Researcher: The target is a TPM domain-containing protein from Flavobacteriaceae, and the binder is a 71-residue minibinder.

Target sequence: MKFSSTALLLFLLFFSCKSQVNSDSSILQENSNSLAVVDSSNIFSISENYDLANKLVQYAEKTTRQIVVVTVDSIFPYDDIRKYAGDLRNYWGIVQKDVDNGLVLVLSTSLKKVAISTGYGTKKILTDSICKKVIDSVMVPAFKKGNYYIGVDNGVDSLIEIWNTKKTFD

Starting binder: MLPLKFTDEERKLIDKYFGENAGSVVAYDFENDELEVISSDAKPSLDNLTPEERKQLEELREKLKKKLEQQ

Backbone model:
């Protein structure tokens, strides 16, 4: 019985060291956060950018599932946001190597358009029907009120929750 | 920051690896309430590429990483 209390205390000290690594990871995560959220339209506050990017980086570290959020004012020379979002996903897939479980979310408040692009592996779980429901039921209602961060953040949370409810034994 | 300009040769390599119109995109125009979908079952594969093309893909990857670091 005394042995359990001593082992627990030492175990907590190891977790505390890992927490301090998380502080160093926060510095590294700031660099990774610039890759996870690219707010080119400057529609998110500094803290909103940080909070969303940290969530996405932490999710990718735990699961290898890469979610990237991009805001843009223009998609020129593209005239179709679907092709833009698809090419953006392909770009990140090349850069990240060995990732077919990615998702790219593009929002243009000036064009009044949102797109979710899913990689080959991702689409088996986050199907087009699921992405439509998240856009329709979570994101767009907030966007129509001008609440763009809330719409994106809640939409991402919904996608993550659905993604997590699938079995990961594969 | 968002370098979505590929040369014709890079585009051909990307299309061969990913497949034309590979993946899925669900888009919504929230001004007009219109849903737009592109869906494809194409699977990205190195088997689509020759060994030389695989080397070219790795070179493209390094090029894109450098461009991203310059942003």
């Amino acid at each position: 019985m005394k042995f359990s209390s001593t082992a627990l205390l030492l175990f907590l000290l190891f977790f505390s060291c890992k927490s301090q690594v998380n502080s160093d990871s926060s510095i590294l995560q700031e660099n990774s956060n610039s890759l996870a959220v690219v707010d080119s339209s400057n529609i998110f506050s500094i803290s909103e950018n940080y909070d969303l990017a940290n969530k996405l980086v932490q999710y990718a570290e735990k699961t290898t599932r890469q979610i990237v959020v991009v805001t843009v004012d223009s998609i020129f020379p593209y005239d179709d946001i679907r092709k833009y979002a698809g090419d953006l996903r392909n770009y990140w897939g090349i850069v990240q190597k060995d990732v077919d479980n990615g998702l790219v979310l593009v929002l243009s408040t000036s064009l009044k358009k949102v797109a979710i692009s899913t990689g080959y592996g991702t689409k088996k779980i986050l199907t087009d029907s699921i992405c439509k429901k998240v856009i329709d039921s979570v994101m767009v209602p907030a966007f129509k009120k001008g609440n763009y961060y809330i719409g994106v953040d809640n939409g991402v949370d919904s996608l993550i929750e659905i993604w997590n409810t699938k079995k990961t034994f594969d | 920051m968002l370098p979505l300009k590929f040369t014709d040769e890079e585009r051909k390599l990307i299309d061969k690896y990913f497949g034309e119109n590979a993946g899925s995109v669900v888009a919504y125009d929230f001004e007009n309430d219109e849903l737009e979908v592109i869906s494809s079952d194409a699977k990205p594969s190195l088997d689509n590429l020759t060994p030389e093309e695989r080397k070219q893909l790795e070179e493209l990857r390094e090029k894109l990483k450098k461009k991203l670091e310059q942003q």

Where does the binder sit?

Modeller: Its first strand pairs with the target strand running from Lys112 to Thr118. Its helices and N-terminal loop gather around a target helix bearing Tyr91, Ile94 and Val95. All structures and binding outcomes here are computational estimates, and none has been measured.

Researcher: What happens to binding if we give the binder L35F and K67Q?

Modeller: It is predicted to improve. Leu35, on the binder's second strand, touches only target Lys132, while the larger phenylalanine also reaches Ile135 and Asp136. Position 67, on the second helix, makes no lasting contact before or after. The ring's wider coverage is the likelier cause, though the mutations aren't separated. This variant becomes the parent sequence.

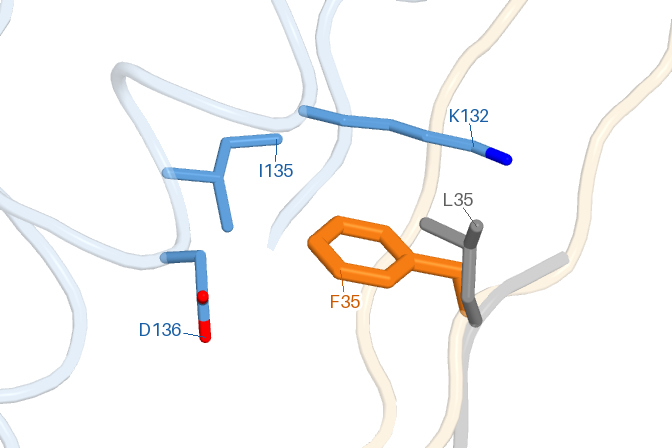
L35F, with the old side chain gray, the new one orange, and target Lys132, Ile135 and Asp136 blue. The close-ups each come from a single predicted structure, whose polar contacts are dashed; some don't hold up in repeat predictions, and the text doesn't count them.

Researcher: Does L64F impair binding to the target?

Modeller: No, predicted binding improves. Leu64, on the binder's second helix, rests against target Tyr91, Ile94 and Val95. Phenylalanine keeps those neighbours and adds a backbone hydrogen bond to Tyr91. A larger nonpolar side chain probably covers this hydrophobic patch more fully. L64F joins the parent sequence.

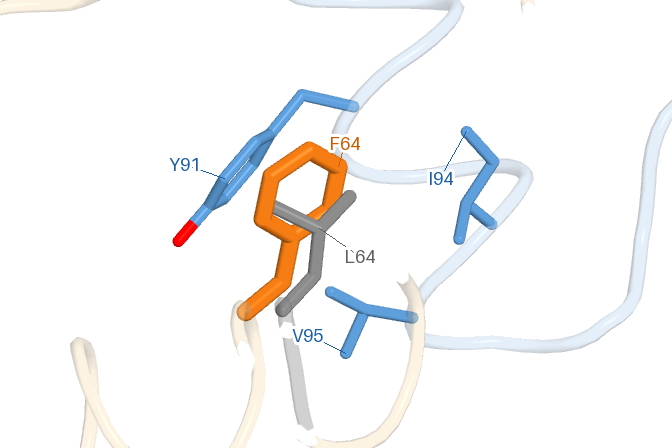
L64F beside target Tyr91, Ile94 and Val95.

Researcher: Is binding gained or reduced with R61K and F64G?

Modeller: Reduced, in the prediction. Binder Arg61, also on the second helix, hydrogen-bonds to the backbone of target Ile94 and Val95, whereas lysine merely touches Ile94. Glycine at 64 gives up the ring's contacts and only grazes Val95. Either loss could matter, and glycine may also loosen the helix, so neither mutation is kept.

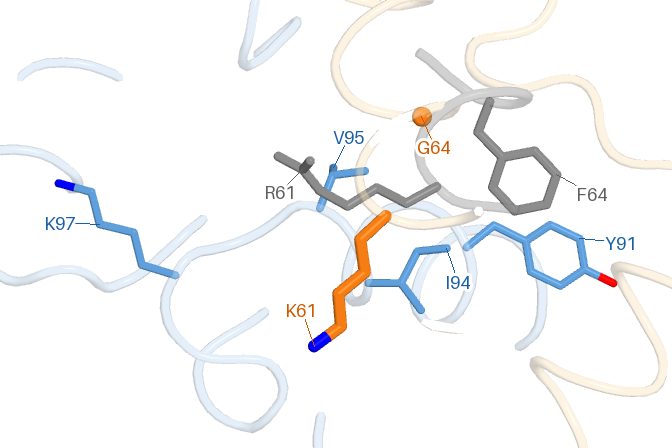
R61K and F64G near target Tyr91, Ile94, Val95 and Lys97.

Researcher: What happens with D29E and E31D?

Modeller: Nothing really; modelled binding is roughly unchanged. Binder position 29, on the first strand, trades its salt bridge to target Lys113 for simple contact, while loop position 31 does the reverse with target Lys112. Both remain acidic beside lysines, which may explain the tolerance. The parent sequence stays.

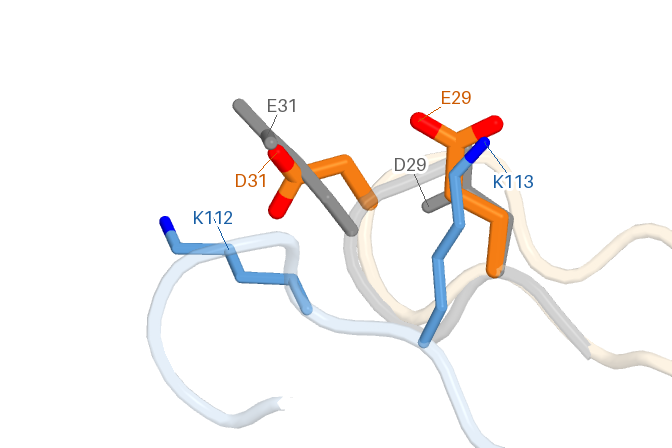
D29E and E31D beside target Lys112 and Lys113.

Researcher: Do V26W and A27W impair binding?

Modeller: Yes, binding is predicted to suffer. On the binder's first strand, Trp26 retains the backbone pairing with target Ile116 but exchanges contact with Asp128 for Ile135. Binder Ala27 touches only target Ala115, while tryptophan also reaches Ile81, Arg82 and Lys113. Binder Gly23 and Ser24 lose contact with target Lys123, suggesting that the bulk displaces the strand's start. Both mutations are dropped.

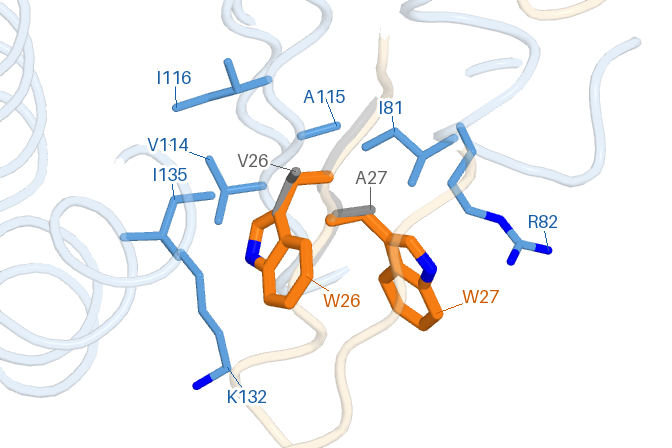
V26W and A27W among target Ile81, Arg82, Ala115, Ile116, Lys132 and Ile135.

Researcher: Is binding gained or reduced with D29E alone?

Modeller: Neither; the prediction is about the same. Glutamate again touches target Lys113 without aspartate's salt bridge. New bridges, from binder Glu31 to target Lys112 and binder Glu36 to target Arg82, may compensate. The parent sequence keeps Asp29.

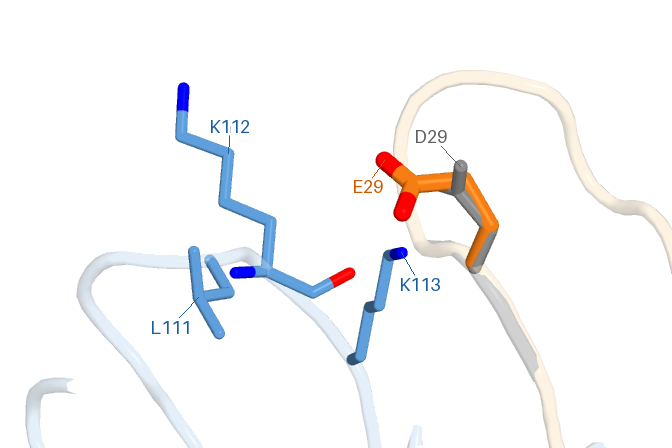
D29E near target Leu111, Lys112 and Lys113.

Researcher: What happens if we go with F18H and S24Y?

Modeller: Predicted binding gets far weaker. Phe18, on the binder's first helix, covers target Asn90, Gly93, Ile94 and Val99, but the more polar histidine retains only Asn90. On the first strand, Tyr24 preserves the backbone pairing with target Thr118 but loses serine's hydrogen bond to Asp128. Lost nonpolar cover and the lost bond may both contribute, and neither mutation is kept.

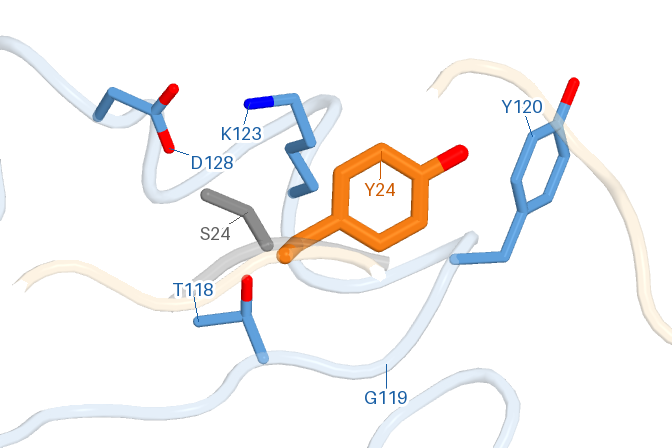
S24Y near target Thr118, Tyr120, Lys123 and Asp128.

Researcher: Do F6N and V25P impair binding?

Modeller: Yes, severely, according to the prediction. Phe6, in the binder's N-terminal loop, lies against target Asp87 and Tyr91, while asparagine finds no stable partner. Proline at 25 keeps valine's contacts with target Arg82 and Ser117, but it suits strands poorly and may distort this one. Either mutation could be responsible, and both are discarded.

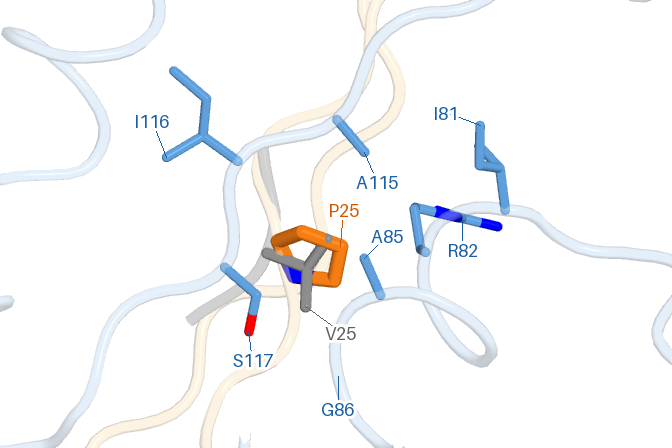
V25P near target Ile81, Arg82, Ile116 and Ser117.

Researcher: Is binding gained or reduced with F30M?

Modeller: Neither; computed binding is about level. Phe30, in the loop after the binder's first strand, meets target Leu107, Lys112, Lys113, Val140 and Phe143. Methionine loses Leu107 and Val140 but keeps the rest, including the backbone hydrogen bond to Lys112. A flexible nonpolar side chain seems sufficient, though the parent sequence retains Phe30.

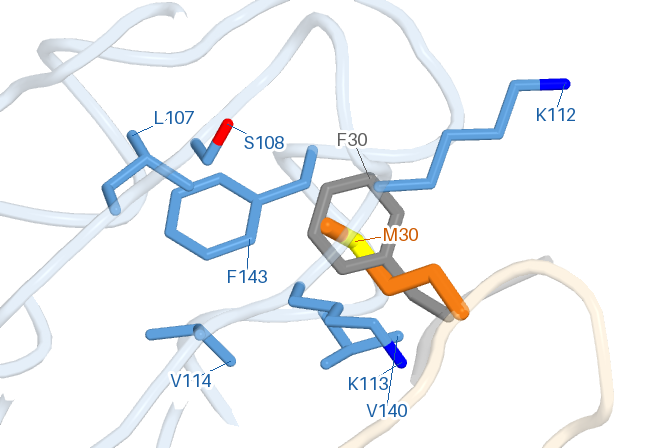
F30M among target Leu107, Lys112, Lys113, Val140 and Phe143.

Researcher: What happens with F30Y and F64I?

Modeller: Predicted binding hardly changes. Binder Tyr30 keeps most of phenylalanine's contacts, losing target Leu107 and gaining Lys144. Binder Ile64 lacks the backbone hydrogen bond to target Tyr91 but still covers Tyr91, Ile94 and Val95. Both replacements apparently preserve enough nonpolar surface. Neither is carried forward.

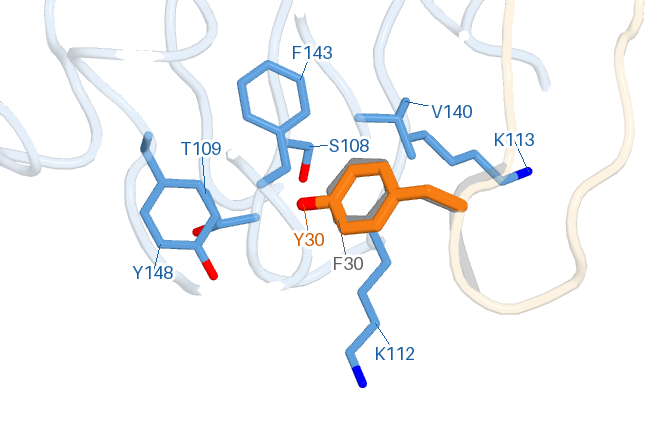
F30Y near target Lys112, Lys113, Val140 and Phe143.

Researcher: Do F6Y and F30M impair binding?

Modeller: No; it is expected to stay intact. Binder Tyr6 loses phenylalanine's contact with target Tyr91 but hydrogen-bonds to the backbone of Asp87, perhaps an even trade. Binder Met30 keeps all of phenylalanine's partners except target Leu107. The parent sequence is unchanged.

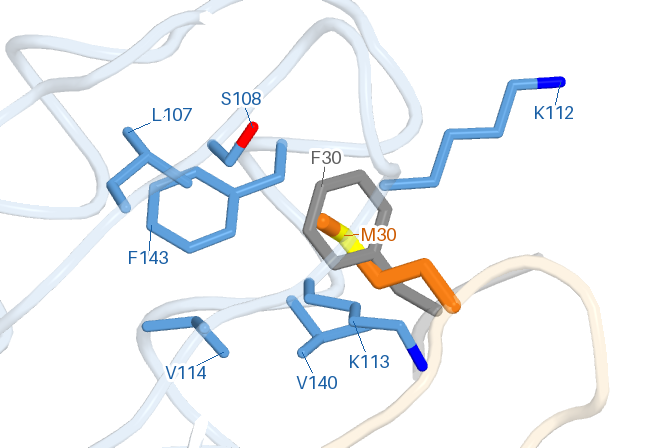
F30M beside target Leu107, Lys112, Val140 and Phe143.

Researcher: Is binding gained or reduced with K5E and F18I?

Modeller: Gained, the prediction says. Binder loop position 5 has no lasting target contact as lysine or glutamate. Isoleucine at 18 stays against target Asn90, Ile94 and Val99 while losing Gly93, and binder Arg61 now also leans on target Val95. The smaller hydrophobic side chain may fit more comfortably, but the contacts don't clearly explain the gain or assign it to either mutation. Both enter the parent sequence.

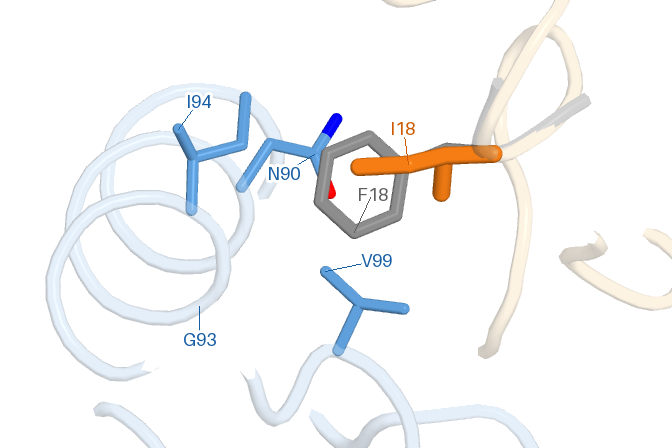
F18I beside target Asn90, Gly93, Ile94 and Val99.

Researcher: What happens to binding with K43F?

Modeller: It is predicted to weaken. Lysine and phenylalanine at this binder loop position both touch target Tyr120, but the neighbouring binder Pro44 loses its own contact with that ring. Lysine's flexible chain may let the loop settle better, and it stays in the parent sequence.

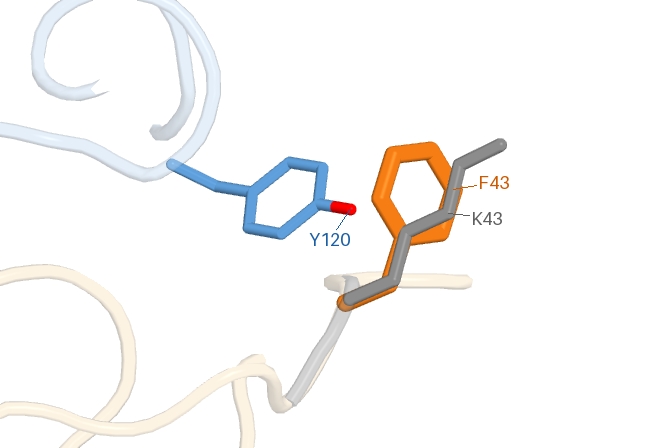
K43F beside target Tyr120.

Researcher: Do P44W and Q67F impair binding?

Modeller: Yes, modelled binding is far weaker. Binder Pro44 sits against target Val99 and Tyr120. Tryptophan keeps Val99 and hydrogen-bonds to Asp100, but leaves Tyr120. Binder Gln67 hydrogen-bonds to target Tyr91 in the current parent sequence, whereas phenylalanine makes no lasting contact. A reshaped loop, the missing bond or both could be at fault, and the pair is dropped.

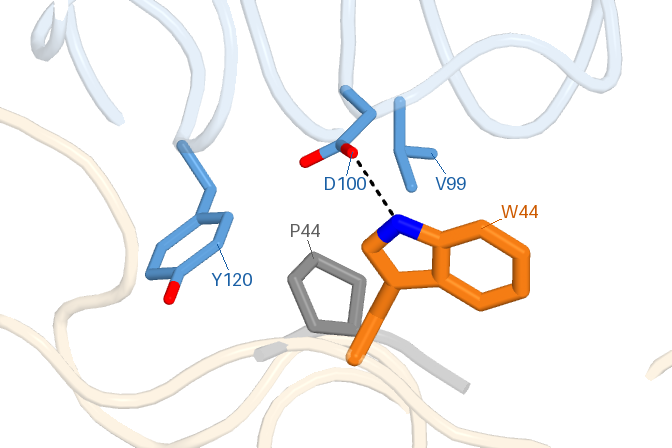
P44W near target Val99, Asp100 and Tyr120.

Researcher: Is binding gained or reduced with Y28I?

Modeller: Neither; it is predicted to be much the same. Isoleucine on the binder's first strand loses tyrosine's contact with target Val140, but still touches Ile135 and pairs with the backbone of Val114. That pairing probably matters more than the ring. The parent sequence keeps Tyr28.

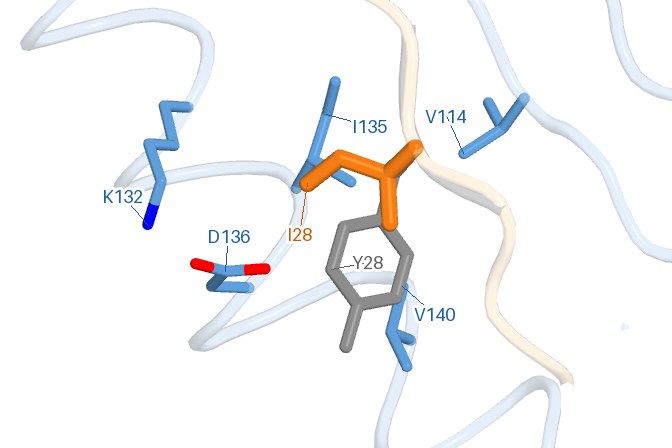
Y28I near target Val114, Ile135 and Val140.

Researcher: What happens if we go with I14V and K43L?

Modeller: Computed binding gets weaker. Valine at 14, on the binder's first helix, keeps isoleucine's contacts with target Asn90 and Ile94, and leucine at 43 still touches target Tyr120. Binder Pro44 loses Tyr120, as with K43F. That points toward the lysine replacement, although the shorter valine may contribute. Neither is kept.

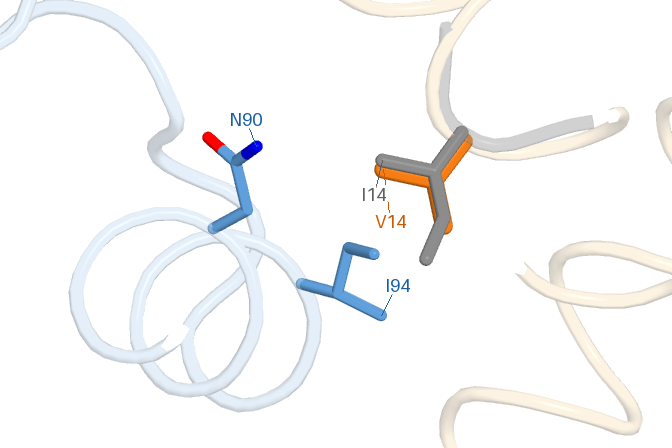
I14V beside target Asn90 and Ile94.

Researcher: Do F30Y and F64V impair binding?

Modeller: Yes, predicted binding falls sharply. Binder Tyr30 loses only target Leu107. Binder Val64 loses target Ile94 and the hydrogen bond to Tyr91. Since F30Y is tolerated alongside F64I, valine is probably too small for this patch, though the parent sequence differs between those variants. Both mutations are rejected.

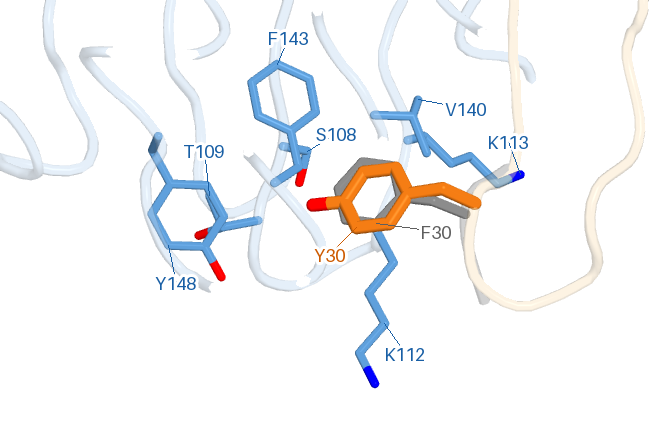
F30Y beside target Lys112, Lys113, Val140 and Phe143.

Researcher: Which design comes out best overall?

Modeller: The one carrying K5E, F18I, L35F, L64F and K67Q. It is predicted to bind far better than the starting binder, and its interface is modelled with confidence.

Final binder: MLPLEFTDEERKLIDKYIGENAGSVVAYDFENDEFEVISSDAKPSLDNLTPEERKQLEELREKFKKQLEQQ

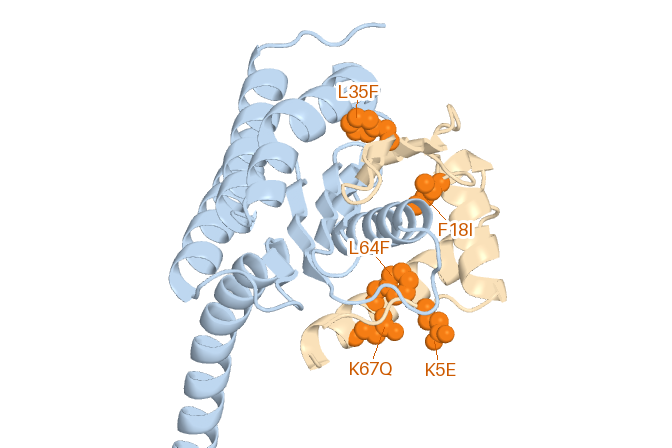
The final complex, with the target pale blue, the binder pale orange and the side chains that differ from the start as orange spheres.

Researcher: So what does this target want from a binder?

Modeller: The predictions favor backbone pairing from binder positions 24, 26, 28 and 30 to target Thr118, Ile116, Val114 and Lys112. Compact side chains suit binder positions 24 to 27, with Ser24 bonding to target Asp128. Further along the binder there is more freedom: tyrosine or isoleucine at 28, either acid at 29 and 31, and phenylalanine, tyrosine or methionine at 30.

They also favor hydrophobic cover on the target's helices, with binder Phe64 over target Tyr91, Ile94 and Val95, a nonpolar residue such as isoleucine at 18, and probably a ring at 6 and phenylalanine at 35. Binder Lys43 and Pro44 look worth keeping against target Tyr120, as do the hydrogen bonds from binder Arg61 and Gln67.

The changes to avoid in the binder are proline or bulky rings early in the pairing strand, small residues at 64, asparagine at 6, histidine at 18, and large hydrophobic replacements at 43 or 44. Apart from K43F, those warnings come from paired mutations, so each one's share of the predicted loss is uncertain.